# A nanobody against the strand edge of an archaeal cupin domain

A histidine stood at the center of the site, on a strand of an archaeal cupin type-2 domain-containing protein, where all three complementarity-determining regions (CDRs) of a nanobody converged. Nothing was tested at the bench, and every structure and effect on binding described here is a model's prediction.

The target sequence: MRISRLDEVGFEDFVERGSRSASRKTLVMEKFFRLRYYSLEPGGQTPFDIHDYEHVVVVVKGRGSIISREDEAPRIYHVAEGDVIHIGPRDPHQFVNTGNTPFEFLCFSTSSELYVGKVQEALGGKT

The starting nanobody, numbered sequentially rather than by an antibody scheme: QVQLQESGGGLVQAGGSLRLSCAASGRTSSLASMGWFRQAPGTEREFVAAILWNVGNTYYADSVKGRFTISIDKAKNTVYLQMNSLKPEDTAVYYCAATRFGSITNNPDYWGQGTQVTVSS

The predicted pose of the binder on its target:
Amino acid sequence: MRISRLDEVGFEDFVERGSRSASRKTLVMEKFFRLRYYSLEPGGQTPFDIHDYEHVVVVVKGRGSIISREDEAPRIYHVAEGDVIHIGPRDPHQFVNTGNTPFEFLCFSTSSELYVGKVQEALGGKT
Amino acid sequence: QVQLQESGGGLVQAGGSLRLSCAASGRTSSLASMGWFRQAPGTEREFVAAILWNVGNTYYADSVKGRFTISIDKAKNTVYLQMNSLKPEDTAVYYCAATRFGSITNNPDYWGQGTQVTVSS
């Protein structure tokens, strides 16, 4: 059993293509899942991303937007402190801080290793 | 409470341009986004474009990308839709919409009354 304090883990800059003014903490890193905490400054964003693994996200502070897509149209959701979001396999998503204070959220993720064989088998080789 | 008033609709020939305006009044400081939808007779209202109020990011339906541009003048609480290279298929009532919380693309909080755009061949 490992116990740590959220406020004792430091932020690191989150620098990937399509990110801006973003930082994160890695709280748990296991073979099949991870837990991270993100902070976006006003106007900050994560990359627009699509993948086979899933997220469960809880907004801890502030407000922002999630940019997604359905069929051939964008989907834009506005979220705030206390909201719980499930991002399923292949759900497009980008987080944007549309507020004027830090937008912070806890992100539970499954790992790609959990889904490689099972997602392919469930889809029957179709996408 | 937010009120939205569209203007700038009308009749235009194919290949032409129109600029729509939507003035917001009331408690506009709580807005997260504004956008445009359209509805042709016998169809469902469809998303056209949106702009995020504070950050200015813009989003478009695939059918209008490259032809339409959404912009905002926050000092005037007004959003614009510049429509270029208009086609007969763009003929619809255009609605301004605004959202405080939730989804602008699914069920916006506020709607305007609509302005007719007619594109003749």

That histidine, His78 of the target, met the binder's Ala32, Ser33 and Thr99. The binder's CDR3 ran alongside, forming backbone hydrogen bonds with the target's His78 and Ile76. CDR2 reached from the target's Thr98 to a nonpolar patch of Ile67, Pro74 and Ile76, while the binder's framework Asp62 formed a salt bridge with the target's Arg69. Each round of replacements was made on the best design so far and compared with it.

## The strand from Arg75 to His78

The first round changed isoleucine 104 to leucine in CDR3. The isoleucine had packed against the target's Ile76 and shared a backbone hydrogen bond with it. Taken on its own, the replacement appeared to favor predicted binding, and it was kept. Leu104 preserved the hydrogen bond but not the packing, while the binder's Leu52 gained contact with the target's Val96. A small resettling of the interface may have been responsible, since the local contacts did not explain the gain.

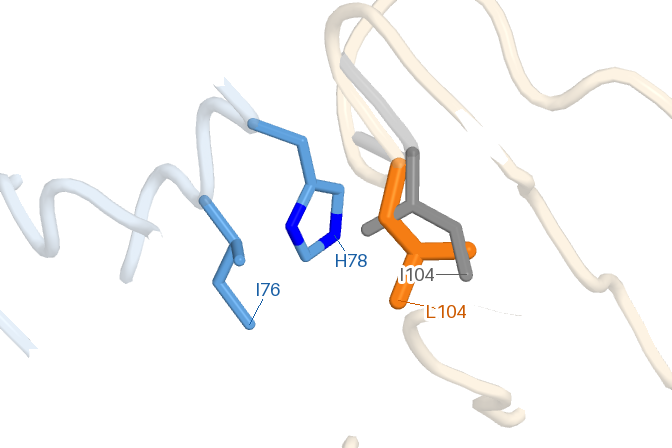
Isoleucine 104 to leucine near the target's Ile76 and His78, with the old side chain gray, the new one orange and target residues blue. These views use one predicted model apiece and draw its polar contacts as dashes; the discussion ignores those that don't recur across predictions.

The second round combined serine 33 to tyrosine in CDR1 with leucine 52 to asparagine in CDR2. The serine had hydrogen-bonded to the target's His78, and the leucine had rested on its Val96 and Thr98. When these replacements were introduced, predicted binding was greatly weakened, and they were discarded. No reliable complex emerged. Crowding by the tyrosine or the loss of a nonpolar contact could each have been the cause.

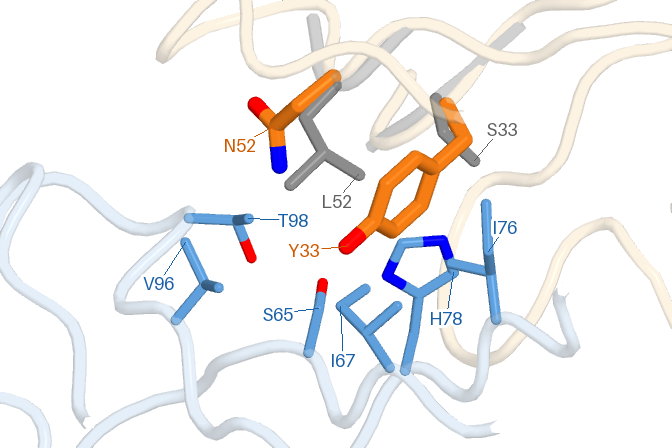
Serine 33 to tyrosine and leucine 52 to asparagine, laid onto the earlier pose, with the target's His78, Val96 and Thr98.

Next came threonine 105 to glutamate in CDR3, where the threonine had packed on the target's Arg75 and Ile76 and hydrogen-bonded to both, reaching Ile76 at its backbone. Against the best design so far, the variant was predicted to be far weaker and was dropped. The model could not place it with confidence. A carboxylate might pair with Arg75, but it cannot donate a hydrogen bond as threonine's hydroxyl can, which may have mattered more.

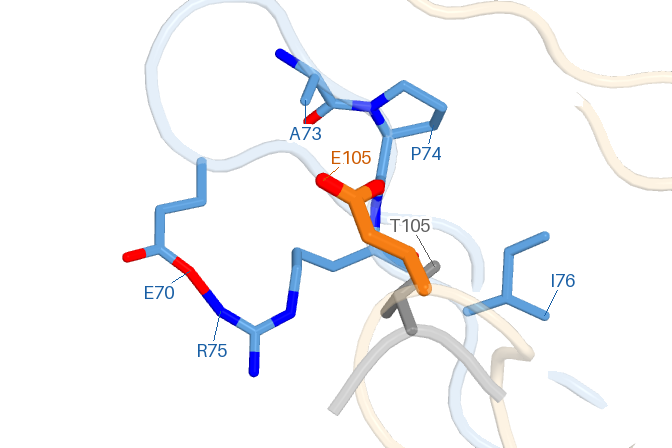
Threonine 105 to glutamate, laid onto the earlier pose, beside the target's Arg75 and Ile76.

Alanine 32 to histidine was then paired with leucine 104 to threonine. The alanine had lain against the target's His78, and the leucine had bonded through its backbone to the target's Ile76. The pair was computed to be strongly unfavorable for binding and was not retained. Without a dependable pose, the effect of a bulky ring beside His78 could not be separated from that of a smaller, more polar residue at 104.

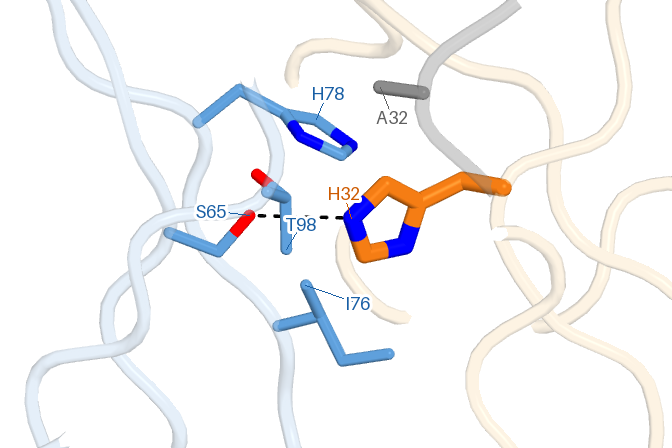
Alanine 32 to histidine, with the target's Ile76 and His78.

## CDR3 and the flanks of the strand

The fifth round changed phenylalanine 101 to tyrosine, at a CDR3 position that had packed on the target's Arg63. Bearing this replacement, the binder was predicted to bind much more strongly, and it became the best design so far. The ring now lay on the target's Val79, Ala80 and Asp83, with a hydrogen bond to Asp83. The added hydroxyl probably anchored it there, since a carboxylate is a good acceptor. The binder's Ser33 and Thr99 also gained packing on His78, although some contacts were lost, including that of Leu52 with the target's Val96.

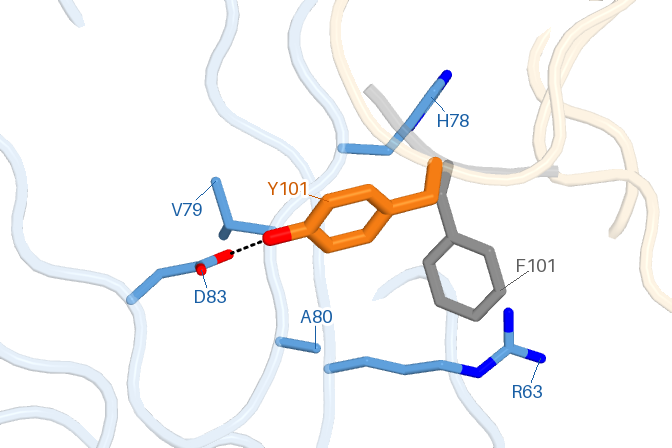
Phenylalanine 101 to tyrosine among the target's Arg63, Val79, Ala80 and Asp83.

The following round made two replacements, tryptophan 53 to valine in CDR2 and threonine 99 to serine in CDR3. The tryptophan had no persistent contact with the target, whereas the threonine had packed on its His78. Taken together, they appeared to favor predicted binding, and both were carried forward. Val53 made no lasting contact either, and Ser99 only grazed His78. However, the binder's Leu52, Val55 and Asn57 gained contacts with the target's Val96, Gly43 and Gln45, respectively, suggesting that reduced bulk let CDR2 settle closer. Neither replacement could be credited alone.

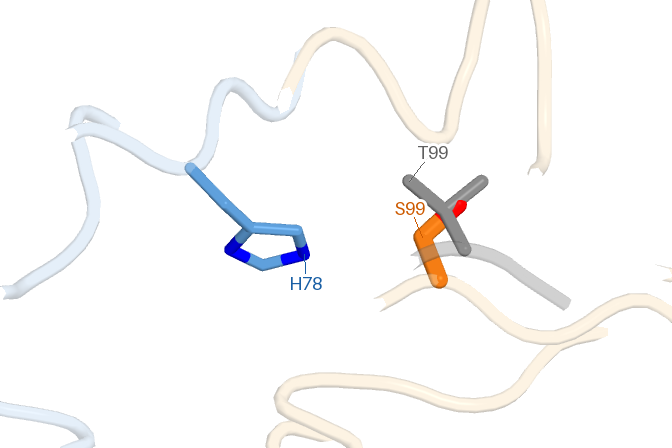
Threonine 99 to serine beside the target's His78.

The seventh round, in CDR3, joined arginine 100 to serine with asparagine 106 to glutamine. The arginine's backbone had hydrogen-bonded to the target's Arg63, and the asparagine had scarcely reached its Arg75. With both introduced, modelled binding improved, and both were kept. Ser100 only brushed the target's His78, while Gln106 packed on Arg75 and hydrogen-bonded to it. The longer amide may have helped, as may the removal of a positive charge near Arg63.

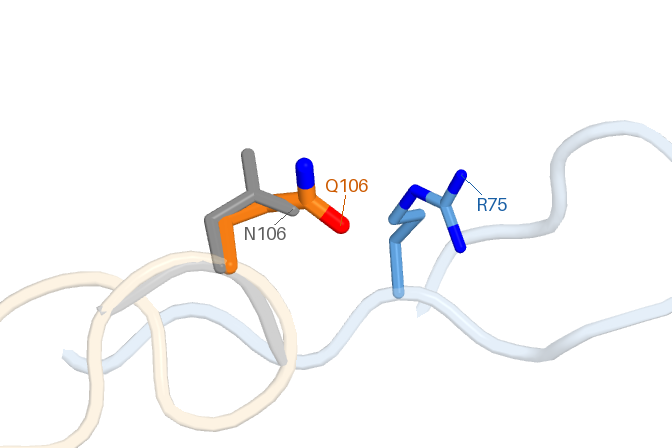
Asparagine 106 to glutamine beside the target's Arg75.

## The nonpolar patch and the rim of His78

Tyrosine 59 to serine in CDR2 was next tried with glycine 102 to lysine in CDR3. The tyrosine had covered the target's Ile67, Pro74 and Ile76, and the glycine had paired backbone to backbone with its His78. Relative to the best design so far, predicted binding was far weaker, and the variant was set aside. No convincing pose was found. Serine would leave the patch uncovered, and lysine might crowd the closely paired backbones.

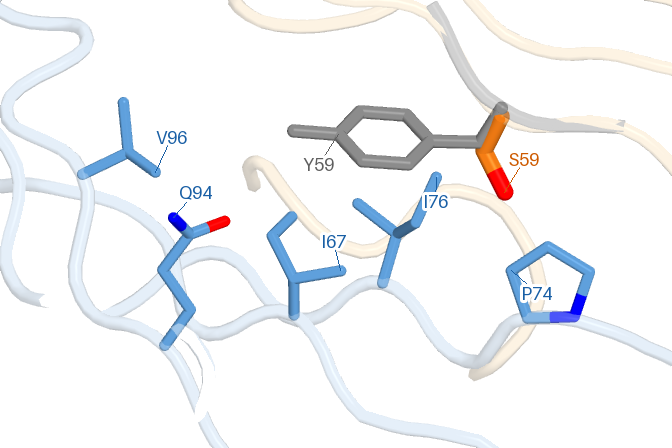
Tyrosine 59 to serine, laid onto the earlier pose, over the target's Ile67, Pro74 and Ile76.

The ninth round combined valine 55 to arginine with tyrosine 59 to phenylalanine. The valine had sat against the target's Gly43, Val96 and Thr98, and the tyrosine on the nonpolar patch. The combination was predicted to be highly unfavorable for binding and was rejected. The binder's placement became uncertain. A long, charged arginine may have fitted poorly in the valine's niche, although the missing tyrosine hydroxyl could also have contributed.

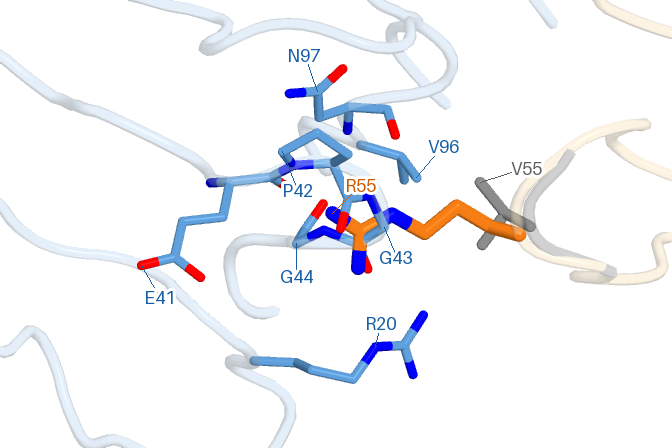
Valine 55 to arginine, laid onto the earlier pose, near the target's Arg20, Gly43 and Val96.

Tyrosine 59 to leucine was then made alone, again at the contact with the target's Ile67, Pro74 and Ile76. With this replacement, the binder was expected to bind less strongly, so the tyrosine stayed. Leucine touched the same residues, but the binder's Leu52 and Val55 lost contact with the target's Val96. Hydrophobicity alone seemed insufficient, and the tyrosine may also have helped to position the rest of CDR2.

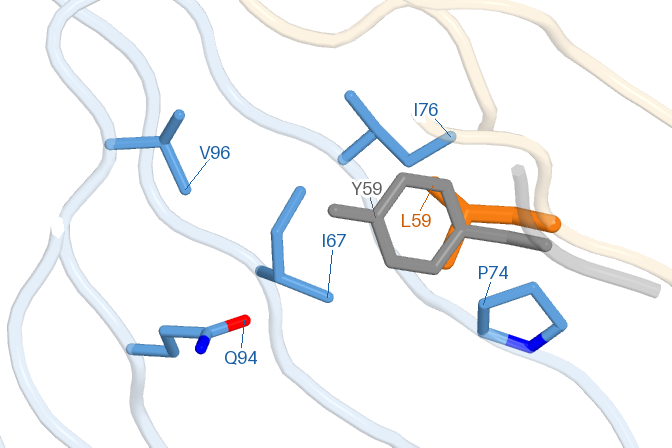
Tyrosine 59 to leucine, with the target's Ile67, Pro74, Ile76 and Val96.

The eleventh round changed serine 99 to tryptophan, where the serine had made only glancing contact with the target's His78. On its own, the replacement appeared to disfavor predicted binding strongly, and it was discarded. Trp99 did pack on His78, and the binder's Tyr101 found additional partners, including the target's Arg63 and Gly64. CDR2, however, lost its contacts with the target's Val96 and Gln45, as though the large ring had levered it away.

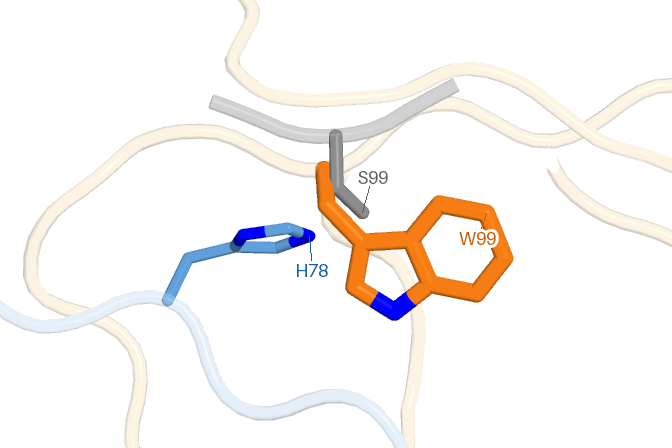
Serine 99 to tryptophan beside the target's His78.

Serine 30 to aspartate in CDR1 was then combined with tyrosine 59 to asparagine. The serine had been at the fringe of the target's Arg63, and the tyrosine over its nonpolar patch. Once they were introduced, computed binding was severely weakened, and neither was kept. The model gave no trustworthy pose. A small polar amide probably suited the patch poorly, though the aspartate's share remained unknown.

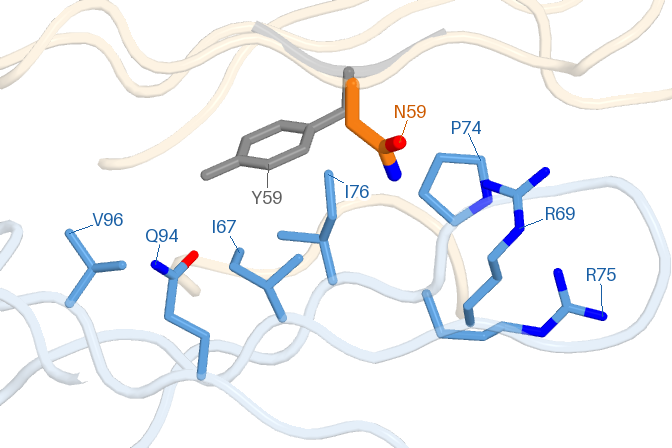
Tyrosine 59 to asparagine, laid onto the earlier pose, over the target's Ile67, Pro74 and Ile76.

## The surface between His78 and Val96

The thirteenth round changed only leucine 52 to serine, at the contact with the target's Val96 and Thr98. Compared with the best design so far, the variant was predicted to be much weaker, and the leucine was retained. No well-defined complex was obtained. Serine presumably left a gap where the leucine had filled the interface, which suggested that asparagine here had also contributed to the second round's outcome.

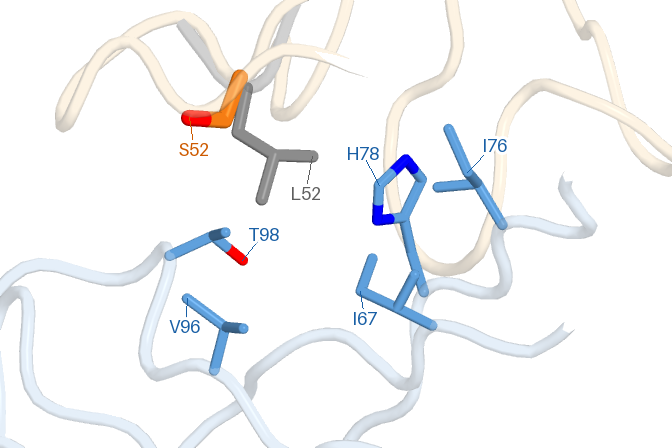
Leucine 52 to serine, laid onto the earlier pose, near the target's Val96 and Thr98.

Alanine 32 to arginine followed, together with leucine 52 to methionine. The alanine had touched the target's His78, and the leucine its Val96 and Thr98. The pair was modelled as very unfavorable for binding and was dropped. Arg32 packed on His78 and the target's Arg63, bringing like charges together. Met52 lay on the target's Ile76, His78 and Thr98, and neither it nor Val55 reached Val96. Both repulsion and altered packing were plausible causes.

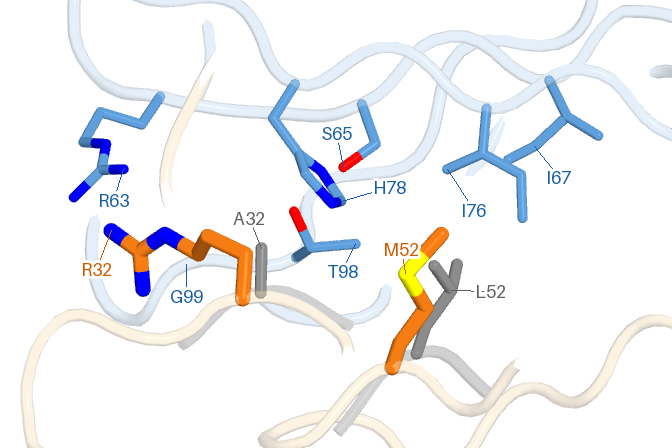
Alanine 32 to arginine and leucine 52 to methionine, with the target's Arg63, Ile76, His78 and Thr98.

The fifteenth round paired serine 33 to leucine with leucine 52 to isoleucine. The serine had hydrogen-bonded to the target's His78, while the leucine had packed on its Val96 and Thr98. Carrying both, the binder was predicted to bind far less strongly, and the variant was abandoned. The pose shifted, placing Leu33 on the target's Ile76 and Ile52 on its Ile67. The binder's Ala32 left His78, and Asp62 lost its salt bridge to Arg69. Precise shape seemed to matter more here than added hydrophobicity.

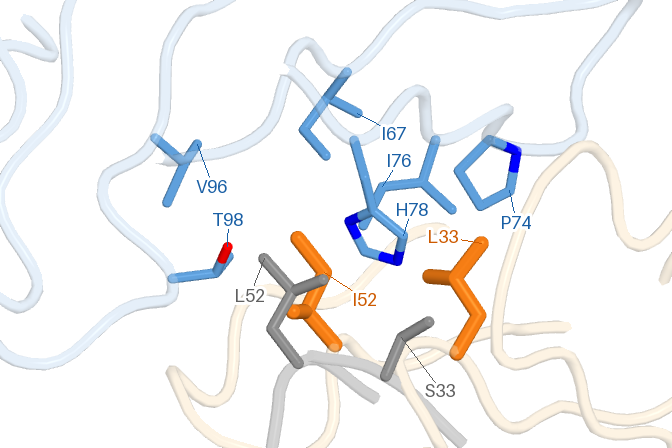
Serine 33 to leucine and leucine 52 to isoleucine, with the target's Ile67, Ile76, His78 and Val96.

## The region around Pro74 and Arg75

Tyrosine 59 to phenylalanine was tried again, now with serine 103 to tryptophan in CDR3. The tyrosine had occupied the nonpolar patch, and the serine had rested on the target's Tyr77. Together they appeared to disfavor predicted binding heavily, and they were not adopted. Phe59 kept the tyrosine's partners, and Trp103 spread over the target's Arg75, Ile76 and Tyr77. The binder's Gln106 lost its hydrogen bond to Arg75, and CDR2 lost contacts with Val96 and Gln45. The tryptophan may have displaced its neighbors, but the phenylalanine could not be cleared.

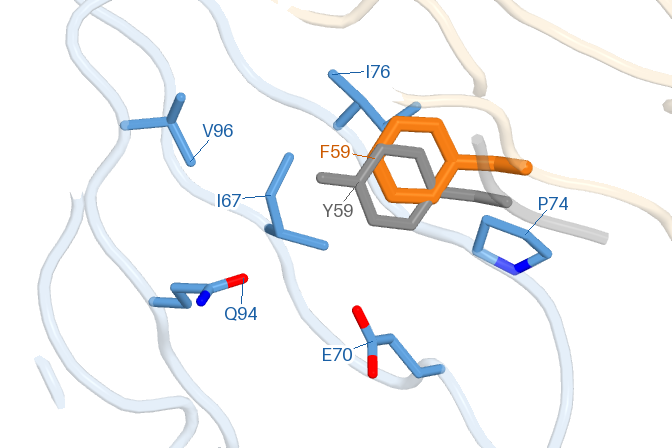
Tyrosine 59 to phenylalanine over the target's Ile67, Pro74 and Ile76.

The seventeenth round combined asparagine 54 to glutamine in CDR2 with threonine 105 to aspartate. These residues had hydrogen-bonded to the target's backbone at Thr98 and Ile76, respectively, and the threonine had also packed on Arg75 and Ile76. When they were introduced, predicted binding weakened, and both were discarded. Asp105 formed a salt bridge with Arg75, but Gln54 hardly reached Thr98, and both bonds to the backbone were gone. The new charge pair apparently did not repay those losses.

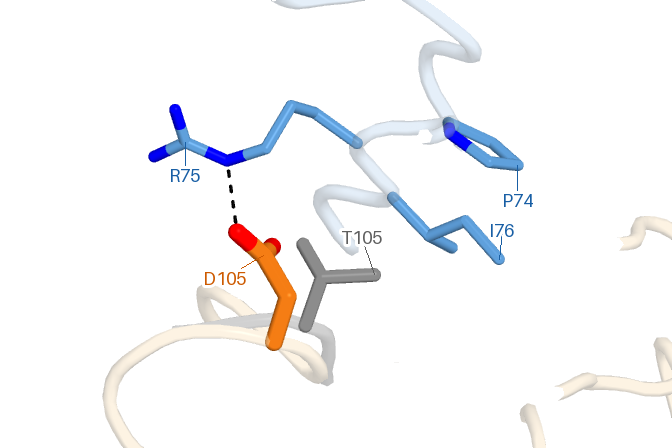
Threonine 105 to aspartate beside the target's Arg75 and Ile76.

## What the site asked of a binder

The best design overall came from the seventh round. It carried Val53, Ser99, Ser100, Tyr101, Leu104 and Gln106, had a confidently modelled interface, and was predicted to bind far better than the starting nanobody.

Its sequence: QVQLQESGGGLVQAGGSLRLSCAASGRTSSLASMGWFRQAPGTEREFVAAILVNVGNTYYADSVKGRFTISIDKAKNTVYLQMNSLKPEDTAVYYCAASSYGSLTQNPDYWGQGTQVTVSS

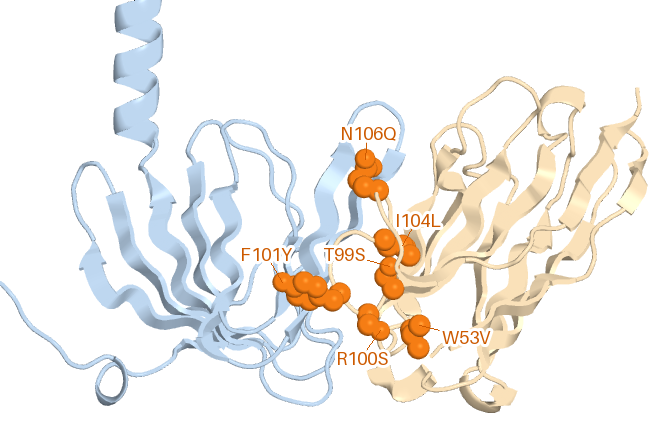
The final complex, with the target pale blue, the binder pale orange and the side chains that differ from the start as orange spheres.

The predictions favored a CDR3 whose backbone paired with the target's Ile76 and His78, through Leu104 and Gly102. Tyrosine at 101, able to hydrogen-bond to the target's Asp83, gave the clearest single gain. Neutral polar residues suited the region by the target's Arg75: threonine at 105 and, with less direct evidence, glutamine at 106. Around His78 and Tyr77, the favored designs kept small side chains at binder positions 32, 33, 99 and 103.

In CDR2, the predictions favored tyrosine at 59 over the target's Ile67, Pro74 and Ile76, and leucine at 52 against its Val96 and Thr98. Val55 and Asn54 completed that contact, though neither was varied alone. The changes to avoid were bulk beside His78, small polar residues at 52 or 59, acidic residues at 105 and, more tentatively, positive charge near the target's Arg63.